Redesigning a three-helix minibinder against a HicA-family toxin

Target, a type II toxin-antitoxin system HicA family toxin from the Parcubacteria group: MPEEDKIQRKELWRSLNNVRQGDWEKAGKRLGLDVFRYYGKGDHYVIRDPAYPDPSDYRGLITTVDKALNKISNQKIFKQILNCGIPEDNIWRALKMLK
Binder, the starting minibinder: MTGKELMEKIKRILEFIEENNLSKKEILEIVDKRYDFLKEELEKVASESIEADKYVDEAWRKLDILMMIGAKAGQEIAELERQ

Modelled complex:
Amino acid sequence: MPEEDKIQRKELWRSLNNVRQGDWEKAGKRLGLDVFRYYGKGDHYVIRDPAYPDPSDYRGLITTVDKALNKISNQKIFKQILNCGIPEDNIWRALKMLK
Amino acid sequence: MTGKELMEKIKRILEFIEENNLSKKEILEIVDKRYDFLKEELEKVASESIEADKYVDEAWRKLDILMMIGAKAGQEIAELERQ
Repeated sequence: MPEEDKIQRKELWRSLNNVRQGDWEKAGKRLGLDVFRYYGKGDHYVIRDPAYPDPSDYRGLITTVDKALNKISNQKIFKQILNCGIPEDNIWRALKMLK
Repeated sequence: MTGKELMEKIKRILEFIEENNLSKKEILEIVDKRYDFLKEELEKVASESIEADKYVDEAWRKLDILMMIGAKAGQEIAELERQ
């Protein structure tokens, strides 16, 4: 990876404070993940691996996305999607933060 | 509180839910009472971590499971009320 691209990725990581719940919903769908909206406390989304279609199977749970997000929670969400084996730049593009 | 202590606290809440055969309403009440505080504490611990911390990662995973359990309980209650 070129040095300029490494600097840009660090800057994108630090700017995750601007990502909102709807951005993650759209990103999850663009990445081919299963995205469900659950009602209850916090009115949040669950992002799941489609390889595990049973909604009660923890192995399919990738992350949850609250309405109240900050940089720390967005970084956590990004990391959990990355840990599924999805290439990092695919996640940035799904968020519309990289062309 | 350390990342390990927080992870263990969330683990014990999950074990309590699993071991006590609680109603959906009881599960939702536990999640509604506990989730925001636990999330805030975990955000504090995570913001103080310089590198990947396996206990912080495990705590986030368990907190997500707790929210999923609460959300599922709430949805099932709503479905029963429509019958």

HicA toxins are known for cutting messenger RNA. On this one, the starting binder lays its second and third helices across strands, loops and helices of the target. Binder Asp36 pairs with target Lys41, Lys39 with Asp66, Asp57 with Lys79, and Asp64 with Lys76. Between these charges, binder Ile65 and Met68 pack on target Tyr58, while Ala71 rests on Tyr38. The structures here, and every statement about binding, come from computation and not from any laboratory measurement. Each variant is compared with the incumbent, the best design so far.

1. Problem: Asp36→Glu/Glu43→Gln/Met68→Arg changes three contact residues of the start. Asp36 pairs with target Lys41, Glu43 hydrogen-bonds Asn70 and packs on Ile72, and Met68 packs on Tyr58 and Leu61. Can Arg68 repay what it displaces?
Solution: Predicted binding is weaker, and the start remains the incumbent. Arg68 reaches the backbone of target Leu61 and Ile62 but loses Tyr58. Glu36 now sits near the like-charged Asp66, and Gln43 holds nothing firmly. The whole pose differs, so no single replacement can be blamed.

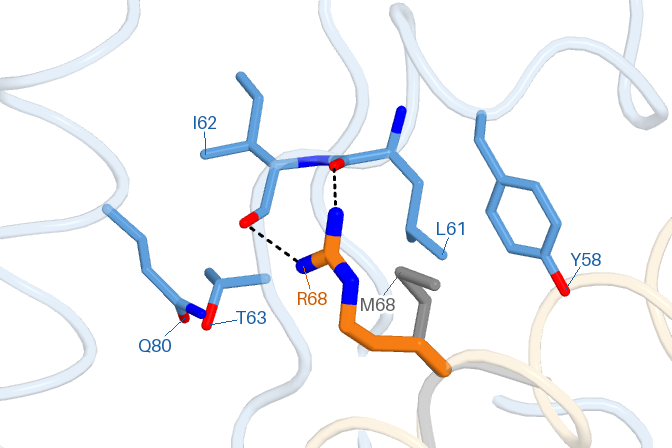
Met68→Arg with target Tyr58, Leu61, Ile62, Thr63 and Gln80; the old side chain is gray, the new one orange and the target's residues blue. The close-ups each come from a single predicted structure, whose polar contacts are dashed; the text counts only contacts that most of the models share.

2. Problem: Asp57→Tyr/Trp60→Leu/Asp64→Gln/Met68→Ala works along the third helix. Asp57 and Asp64 form salt bridges with target Lys79 and Lys76, Trp60 packs on Lys76, and Met68 covers Tyr58 and Leu61. What happens when both charges go and two side chains shrink?
Solution: The variant is predicted to destabilize the complex severely; the incumbent stays. The model offers no dependable pose, so new contacts cannot be read. Losing two negative charges opposite lysines is a likely contributor, though the four replacements are not separated.

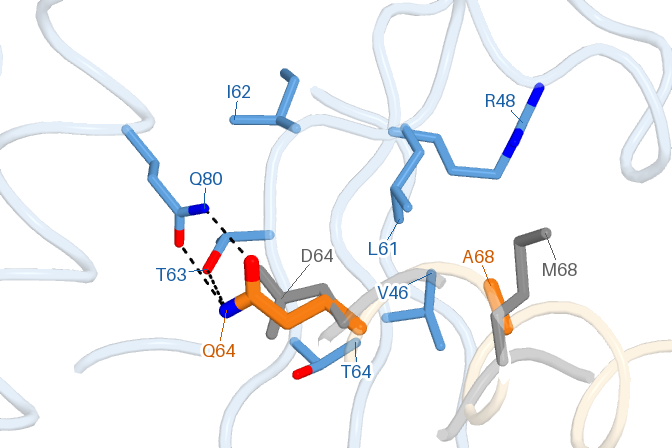
Asp64→Gln and Met68→Ala near target Val46, Arg48, Leu61, Ile62, Thr63, Thr64 and Gln80.

3. Problem: Lys25→Glu/Ala46→Asp/Glu48→Tyr/Tyr55→Asp mostly concerns residues without firm contacts; only Ala46 lies near target Ile72. Can changes in such quiet places matter?
Solution: Yes: predicted binding is stronger, and this variant becomes the incumbent. Tyr48 packs on target Ile72, and its backbone hydrogen-bonds Trp13. Nearby, Ile50 now packs on Trp13 and Leu82, although Asp36 loses Lys41. The gain probably owes something to nonpolar contact around the loop, but the replacements arrive together.

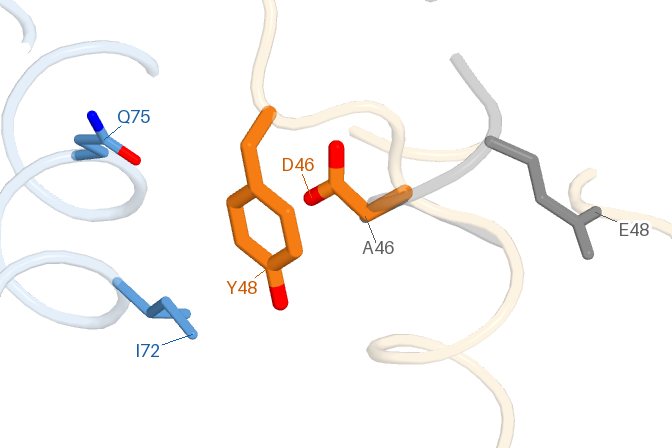
Glu48→Tyr and Ala46→Asp with target Ile72 and Gln75.

4. Problem: Tyr48→Leu/Ile50→Thr/Ile65→Glu/Gln75→Asn tests the new loop and the third helix. Ile50 packs on target Trp13, Phe78, Leu82 and Glu88; Tyr48 touches Trp13 and Ile72; Ile65 packs on Tyr58; Gln75 bonds the backbone of Tyr39. Will smaller or more polar side chains do?
Solution: Predicted binding is much weaker, so the incumbent is kept. Leu48 and Thr50 hold nothing firmly, whereas Glu65 still packs on Tyr58 and Asn75 keeps its backbone bond while adding Tyr38. Thr50 is smaller and more polar than isoleucine, which plausibly hurts in a greasy spot.

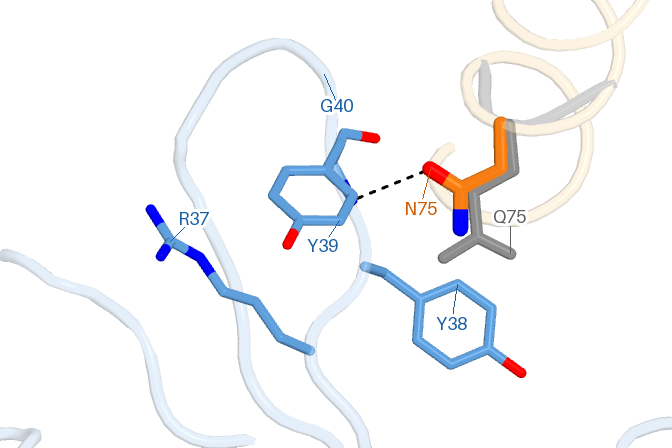
Gln75→Asn with target Arg37, Tyr38, Tyr39 and Gly40.

5. Problem: Ile50→Asn/Arg61→Leu/Lys72→Tyr returns to Ile50 and its packing on Trp13, Phe78, Leu82 and Glu88. Arg61 bonds the backbone of target Tyr58, and Lys72 only grazes Tyr38. Can the loop accept an amide while the helix turns more hydrophobic?
Solution: The complex is predicted to be strongly destabilized, and the incumbent survives. No trustworthy pose emerges. A polar Asn50 among nonpolar neighbors is a reasonable suspect, as is the loss of Arg61's hydrogen bond, but nothing here tells them apart.

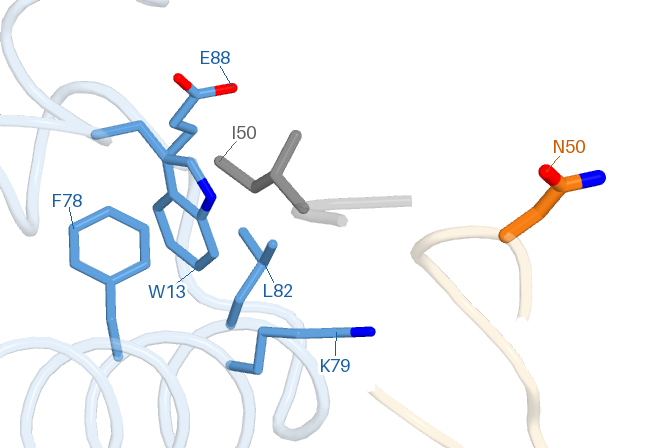
Ile50→Asn with target Trp13, Phe78, Lys79, Leu82 and Glu88.

6. Problem: Ile50→Val/Asp64→Pro/Met68→Lys/Gln75→Ala pairs a mild loop change with harsher ones. Asp64 bonds target Thr63 and Thr64 and pairs with Lys76; Met68 packs on Tyr38, Val46 and Thr64; Gln75 bonds the backbone of Tyr39; Ile50 packs as before. Which would you worry about?
Solution: Predicted binding falls far below the incumbent's, which is retained. The pose is again too uncertain to read. Pro64 deserves suspicion, since proline tends to disrupt a helix and also removes the charge facing Lys76.

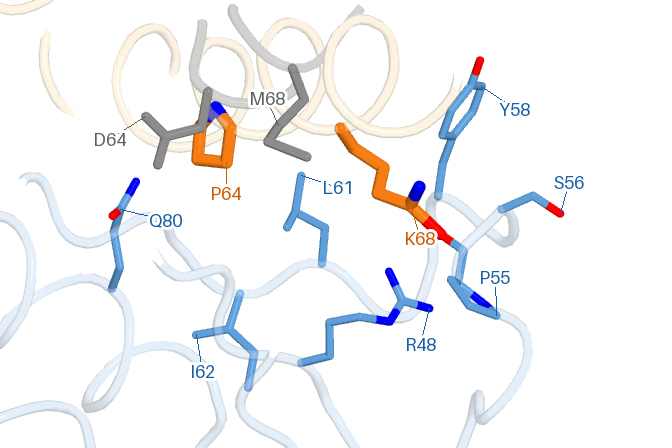
Met68→Lys and Asp64→Pro near target Arg48, Pro55, Ser56, Tyr58, Leu61, Ile62 and Gln80.

7. Problem: Ala71→Leu is a lone replacement on the third helix. In the incumbent, Ala71 has no firm contact. Does a larger nonpolar side chain find anything to hold?
Solution: It does, and the variant is predicted to stabilize the complex; it is the new incumbent. Leu71 packs on target Tyr38 and His44. Added nonpolar surface is the likely reason, and here the credit belongs to one replacement.

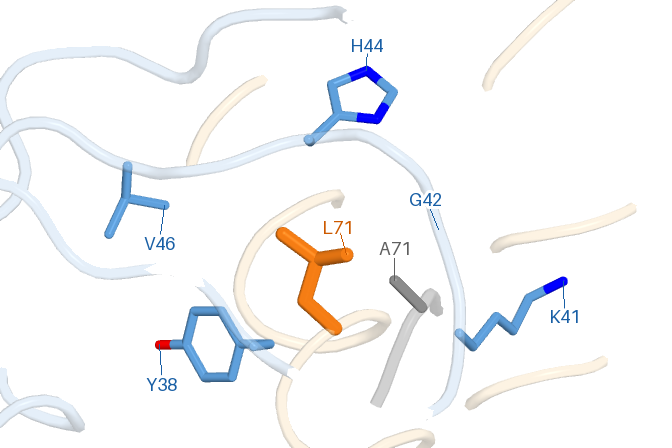
Ala71→Leu with target Tyr38, Lys41, Gly42, His44 and Val46.

8. Problem: Ile50→Val/Arg61→Lys/Glu79→Pro looks gentler. Ile50 packs on target Trp13, Leu82 and Glu88, Arg61 bonds the backbone of Tyr58 and Leu61, and Glu79 barely reaches Tyr39. Are conservative substitutes safe?
Solution: Not in this company: predicted binding is much weaker, and the incumbent holds. The pose shifts, Val50 loses its packing, and Lys61 merely comes near Tyr58, Leu61 and Gln80. Val50's smaller side chain may fill the site less well, though Pro79 clouds the verdict.

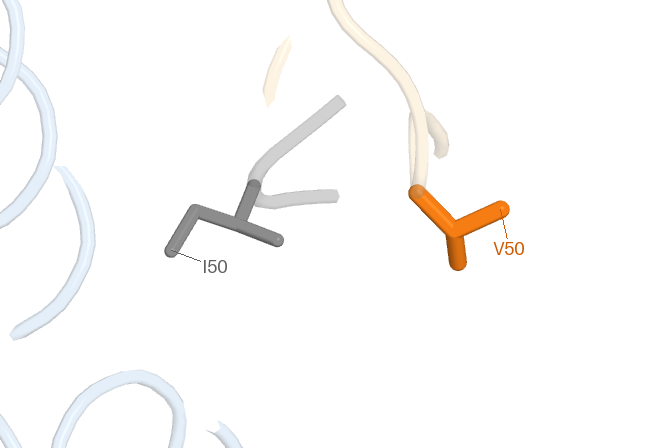
Ile50→Val, where no target residue is close enough to be drawn.

9. Problem: Glu15→Lys reverses a charge on the first helix, where Glu15 touches nothing on the target. Should the interface notice?
Solution: Hardly: predicted binding is about the same, and the incumbent is not replaced. Lys15 also makes no firm contact, though Arg82 elsewhere gains packing on target Tyr39. Distance from the target plausibly explains the indifference.

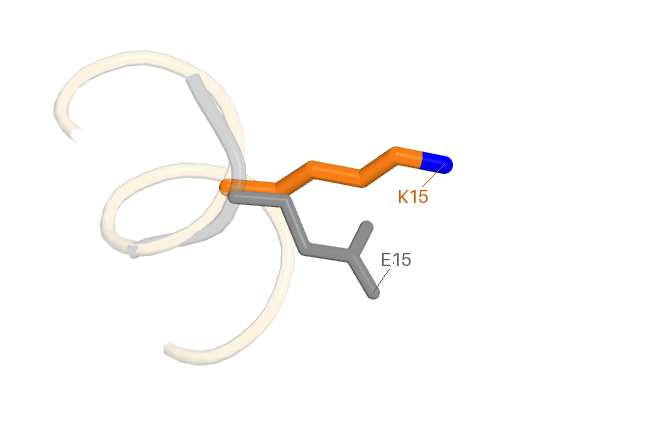
Glu15→Lys, where no target residue is close enough to be drawn.

10. Problem: Ala78→Asp puts a charge near the end of the third helix, where Ala78 packs on target Tyr39. Is that contact worth protecting?
Solution: The prediction barely moves, and the incumbent stays. Asp78 gives up Tyr39, and neighboring Gln75 loses both its packing there and its bond to that residue's backbone. This edge therefore seems to add little to the predicted strength.

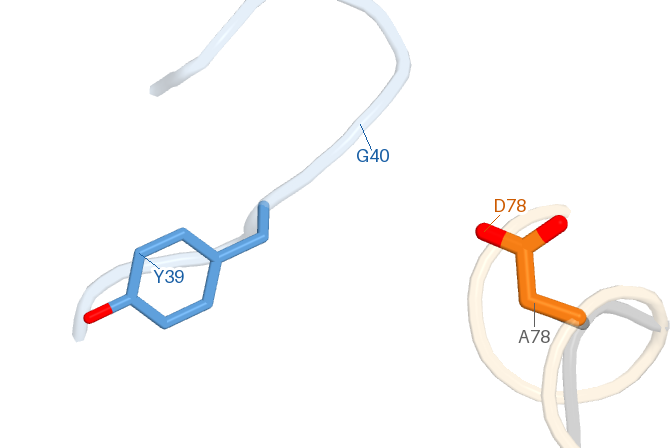
Ala78→Asp with target Tyr39 and Gly40.

11. Problem: Asp57→Glu keeps the charge and lengthens the side chain. Asp57 pairs with target Lys79 and hydrogen-bonds Asn83, while its backbone bonds Gln80. Is one acid as good as another?
Solution: Far from it: the variant is predicted to destabilize the complex greatly, and the incumbent remains. Glu57 only skirts Lys79 and Asn83. As the charge is unchanged, the extra length is the likelier fault.

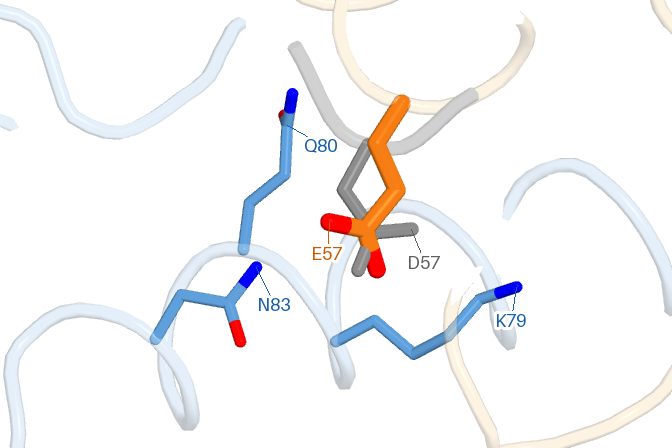
Asp57→Glu with target Lys79, Gln80 and Asn83.

12. Problem: Tyr48→Leu/Met67→Ser/Leu71→Lys/Arg82→Met trims several contacts. Tyr48 packs on target Ile72 with a backbone bond to Trp13, Met67 packs on His44 and Thr64, Leu71 on Tyr38 and His44, and Arg82 scarcely meets Tyr39. Which losses will show?
Solution: Predicted binding is weaker, and the incumbent is undisturbed. Leu48 keeps both of Tyr48's contacts, but Ser67 has none and Lys71 retains only His44. Reduced nonpolar packing at 67 and 71 may account for the decline.

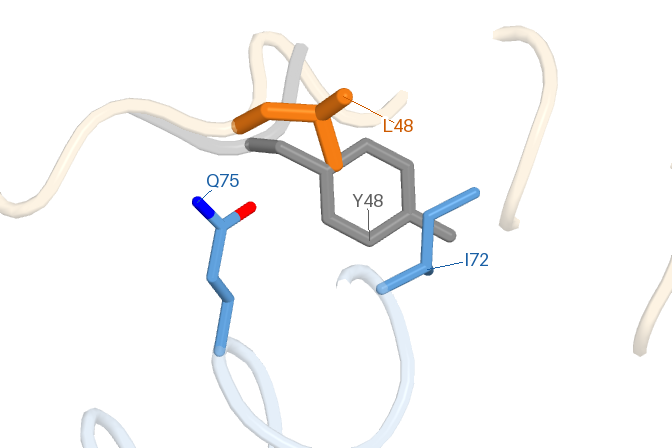
Tyr48→Leu with target Ile72 and Gln75.

13. Problem: Asp53→Glu lengthens an acid in the loop that only brushes target Lys79. If the longer side chain reaches that lysine, must binding improve?
Solution: No. Glu53 does form the salt bridge with Lys79, yet predicted binding is weaker and the incumbent stands. Meanwhile Tyr48 loses Trp13 and Ile72, and Ser49 loses its backbone bond to Lys79. The new charge pair probably does not repay those losses.

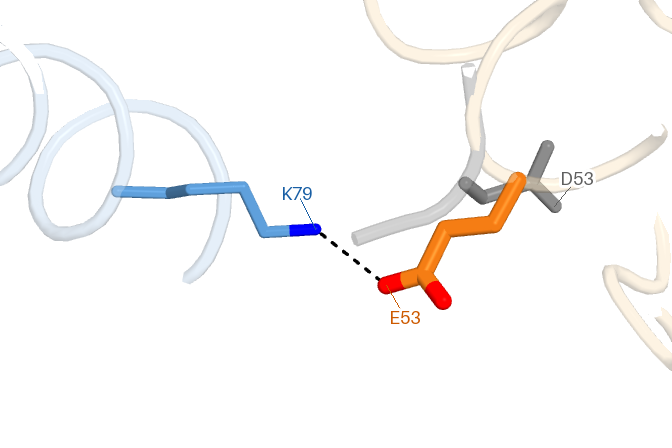
Asp53→Glu with target Lys79.

14. Problem: Glu43→Asp/Ile50→Tyr/Leu71→Arg/Arg82→Tyr adds bulk and charge. Glu43 packs on target Ile72, Ile50 on Trp13, Leu82 and Glu88, and Leu71 on Tyr38 and His44; Arg82 hardly touches Tyr39. Could richer side chains win more?
Solution: They win contacts, but predicted binding is much weaker, so the incumbent persists. Tyr50 packs on Arg9, Lys10, Trp13 and Glu88, and Arg71 pairs with Asp66. However, Asp57 loses its salt bridge with Lys79 and Arg61 its backbone bonds. Tyr50's bulk may disturb the fit.

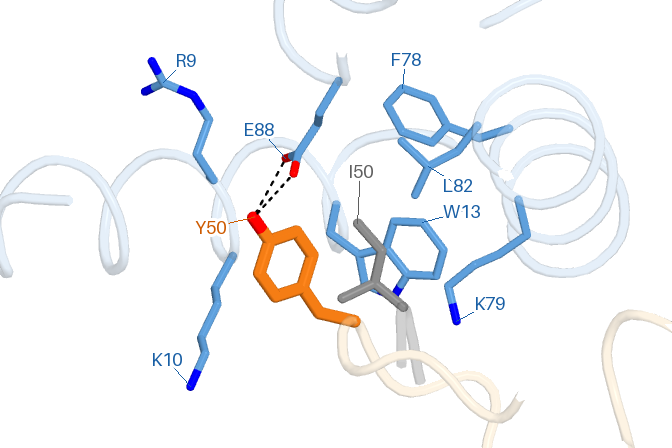
Ile50→Tyr with target Arg9, Lys10, Trp13, Phe78, Lys79, Leu82 and Glu88.

15. Problem: Tyr48→Leu/Ser49→Trp/Ile50→Tyr/Met68→Val remakes the loop. Ser49's backbone bonds target Lys79, Tyr48 and Ile50 pack around Ile72 and Trp13, and Met68 covers Tyr58 and Leu61. Will more aromatic surface help?
Solution: The complex is predicted to be far less stable, and the incumbent is kept. Tyr50 still packs on Trp13, but Leu48 and Trp49 make only glancing contact, and Val68 exchanges Tyr58 for Val46. The pose shifts; crowding in the loop is one plausible cause.

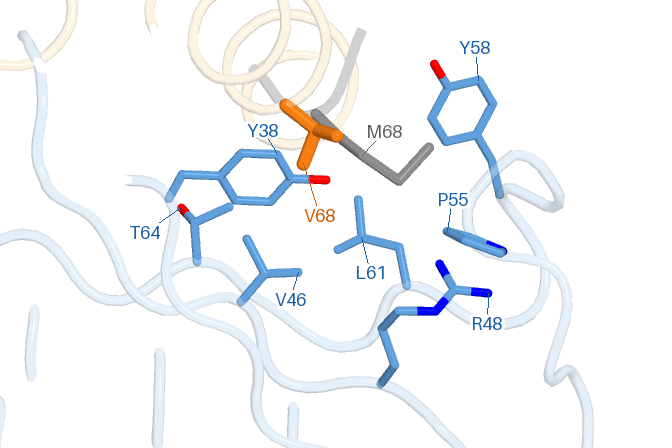
Met68→Val with target Tyr38, Val46, Arg48, Pro55, Tyr58, Leu61 and Thr64.

16. Problem: Phe16→Tyr/Tyr48→Glu/Met68→Tyr touches two contact sites and one silent one. Phe16 has no firm contact, Tyr48 packs on target Ile72 with a backbone bond to Trp13, and Met68 packs on Tyr58 and Leu61. Can charge replace an aromatic ring at 48, and a ring replace methionine at 68?
Solution: Predicted binding is stronger, and this variant becomes the incumbent. Glu48 keeps both contacts and adds a salt bridge with Lys71. Tyr68 packs on Tyr38, Val46, Tyr58 and Leu61, and bonds Arg48 and the backbone of Pro55. These combined polar and nonpolar contacts likely help, but their shares are unknown.

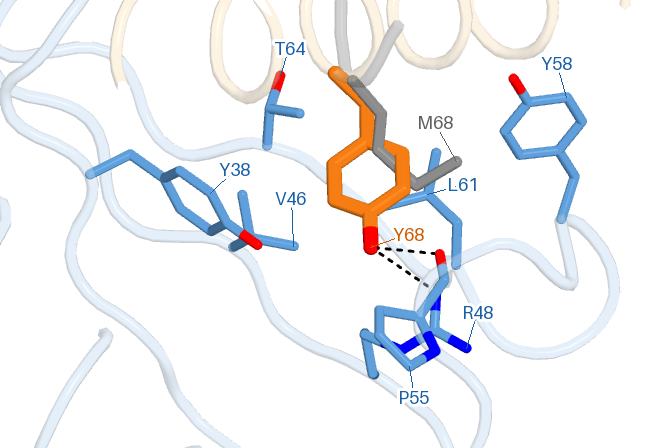
Met68→Tyr with target Tyr38, Val46, Arg48, Pro55, Tyr58, Leu61 and Thr64.

17. Problem: Asp57→Trp exchanges the acid that pairs with target Lys79 for a large aromatic. Can packing stand in for charge?
Solution: Evidently not: predicted binding is much weaker, and the incumbent stays. Trp57 packs on Lys79 but cannot form the salt bridge. Glu48 also loses its backbone bond to Trp13, and Glu43 its packing on Ile72. Missing charge and added bulk are both plausible causes.

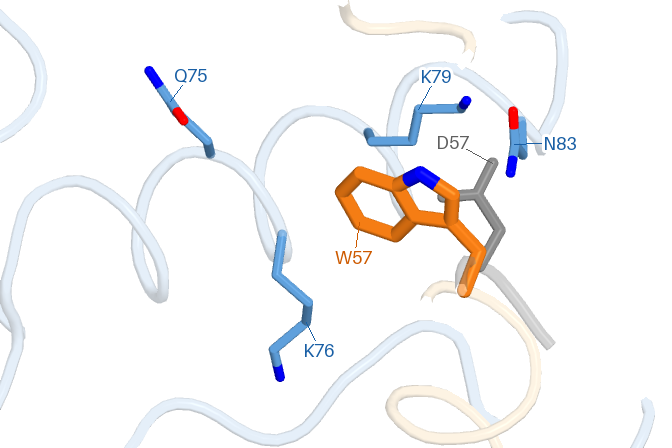
Asp57→Trp with target Gln75, Lys76, Lys79 and Asn83.

18. Problem: Glu43→Arg/Ser49→Asp/Arg61→Lys/Leu71→Val alters four contact residues. Glu43 packs on target Ile72, Ser49's backbone bonds Lys79, Arg61 bonds the backbone of Tyr58 and Leu61, and Leu71 packs on Tyr38, Lys41 and His44. Do near relatives suffice?
Solution: The variant is predicted to destabilize the complex strongly, leaving the incumbent in place. Arg43 gains Ser73, but Asp49 lacks the bond to Lys79, Lys61 keeps only Leu61, and Val71 only Tyr38. Shorter reach at 71 may contribute; the rest cannot be apportioned.

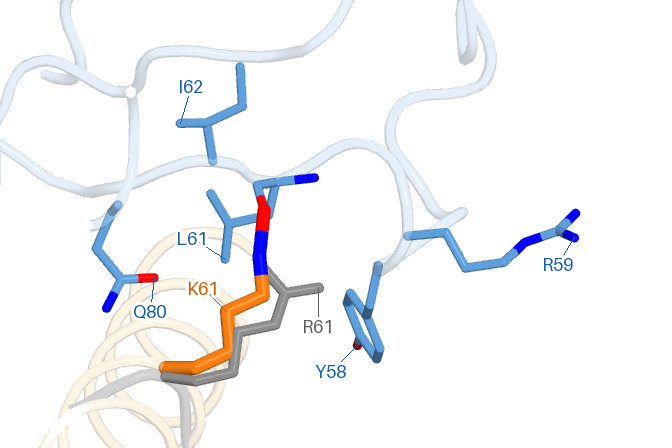
Arg61→Lys with target Tyr58, Arg59, Leu61, Ile62 and Gln80.

The overall best is the variant with Tyr16, Glu48 and Tyr68, built on the earlier gains; its predicted binding is far stronger than the start's.
Final binder: MTGKELMEKIKRILEYIEENNLSKEEILEIVDKRYDFLKEELEKVDSESIEADKDVDEAWRKLDILMYIGLKAGQEIAELERQ

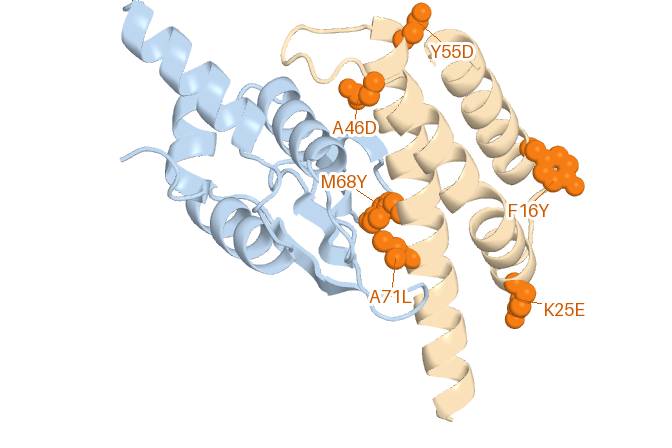
The whole final complex, with the target pale blue, the binder pale orange, and side chains that differ from the start as orange spheres.

What does this target want from a binder? The predictions favor a third helix that matches its mixed surface. Position 57 wants aspartate for target Lys79: glutamate and tryptophan, each tried alone, are much weaker. Asp64, facing Lys76 and the threonines, looks similarly valuable, though its replacements always came in company. Position 71 favors leucine against Tyr38 and His44, the clearest single gain. Position 68 appears to suit tyrosine, which combines packing with hydrogen bonds; arginine, alanine, lysine and valine all appeared in weaker variants. Arg61 seems worth keeping for its bonds to the target's backbone.

In the loop, isoleucine at 50 suits the nonpolar ground by Trp13 and Leu82; every variant that replaced it was much weaker, but never by that change alone. Glutamate at 48 can meet Lys71 while its backbone holds Trp13. Avoid proline within the third helix, polar or oversized side chains at 50, and any new salt bridge that costs the loop its existing contacts. Changes at 15 and 78 matter little to the prediction, so effort is better spent elsewhere.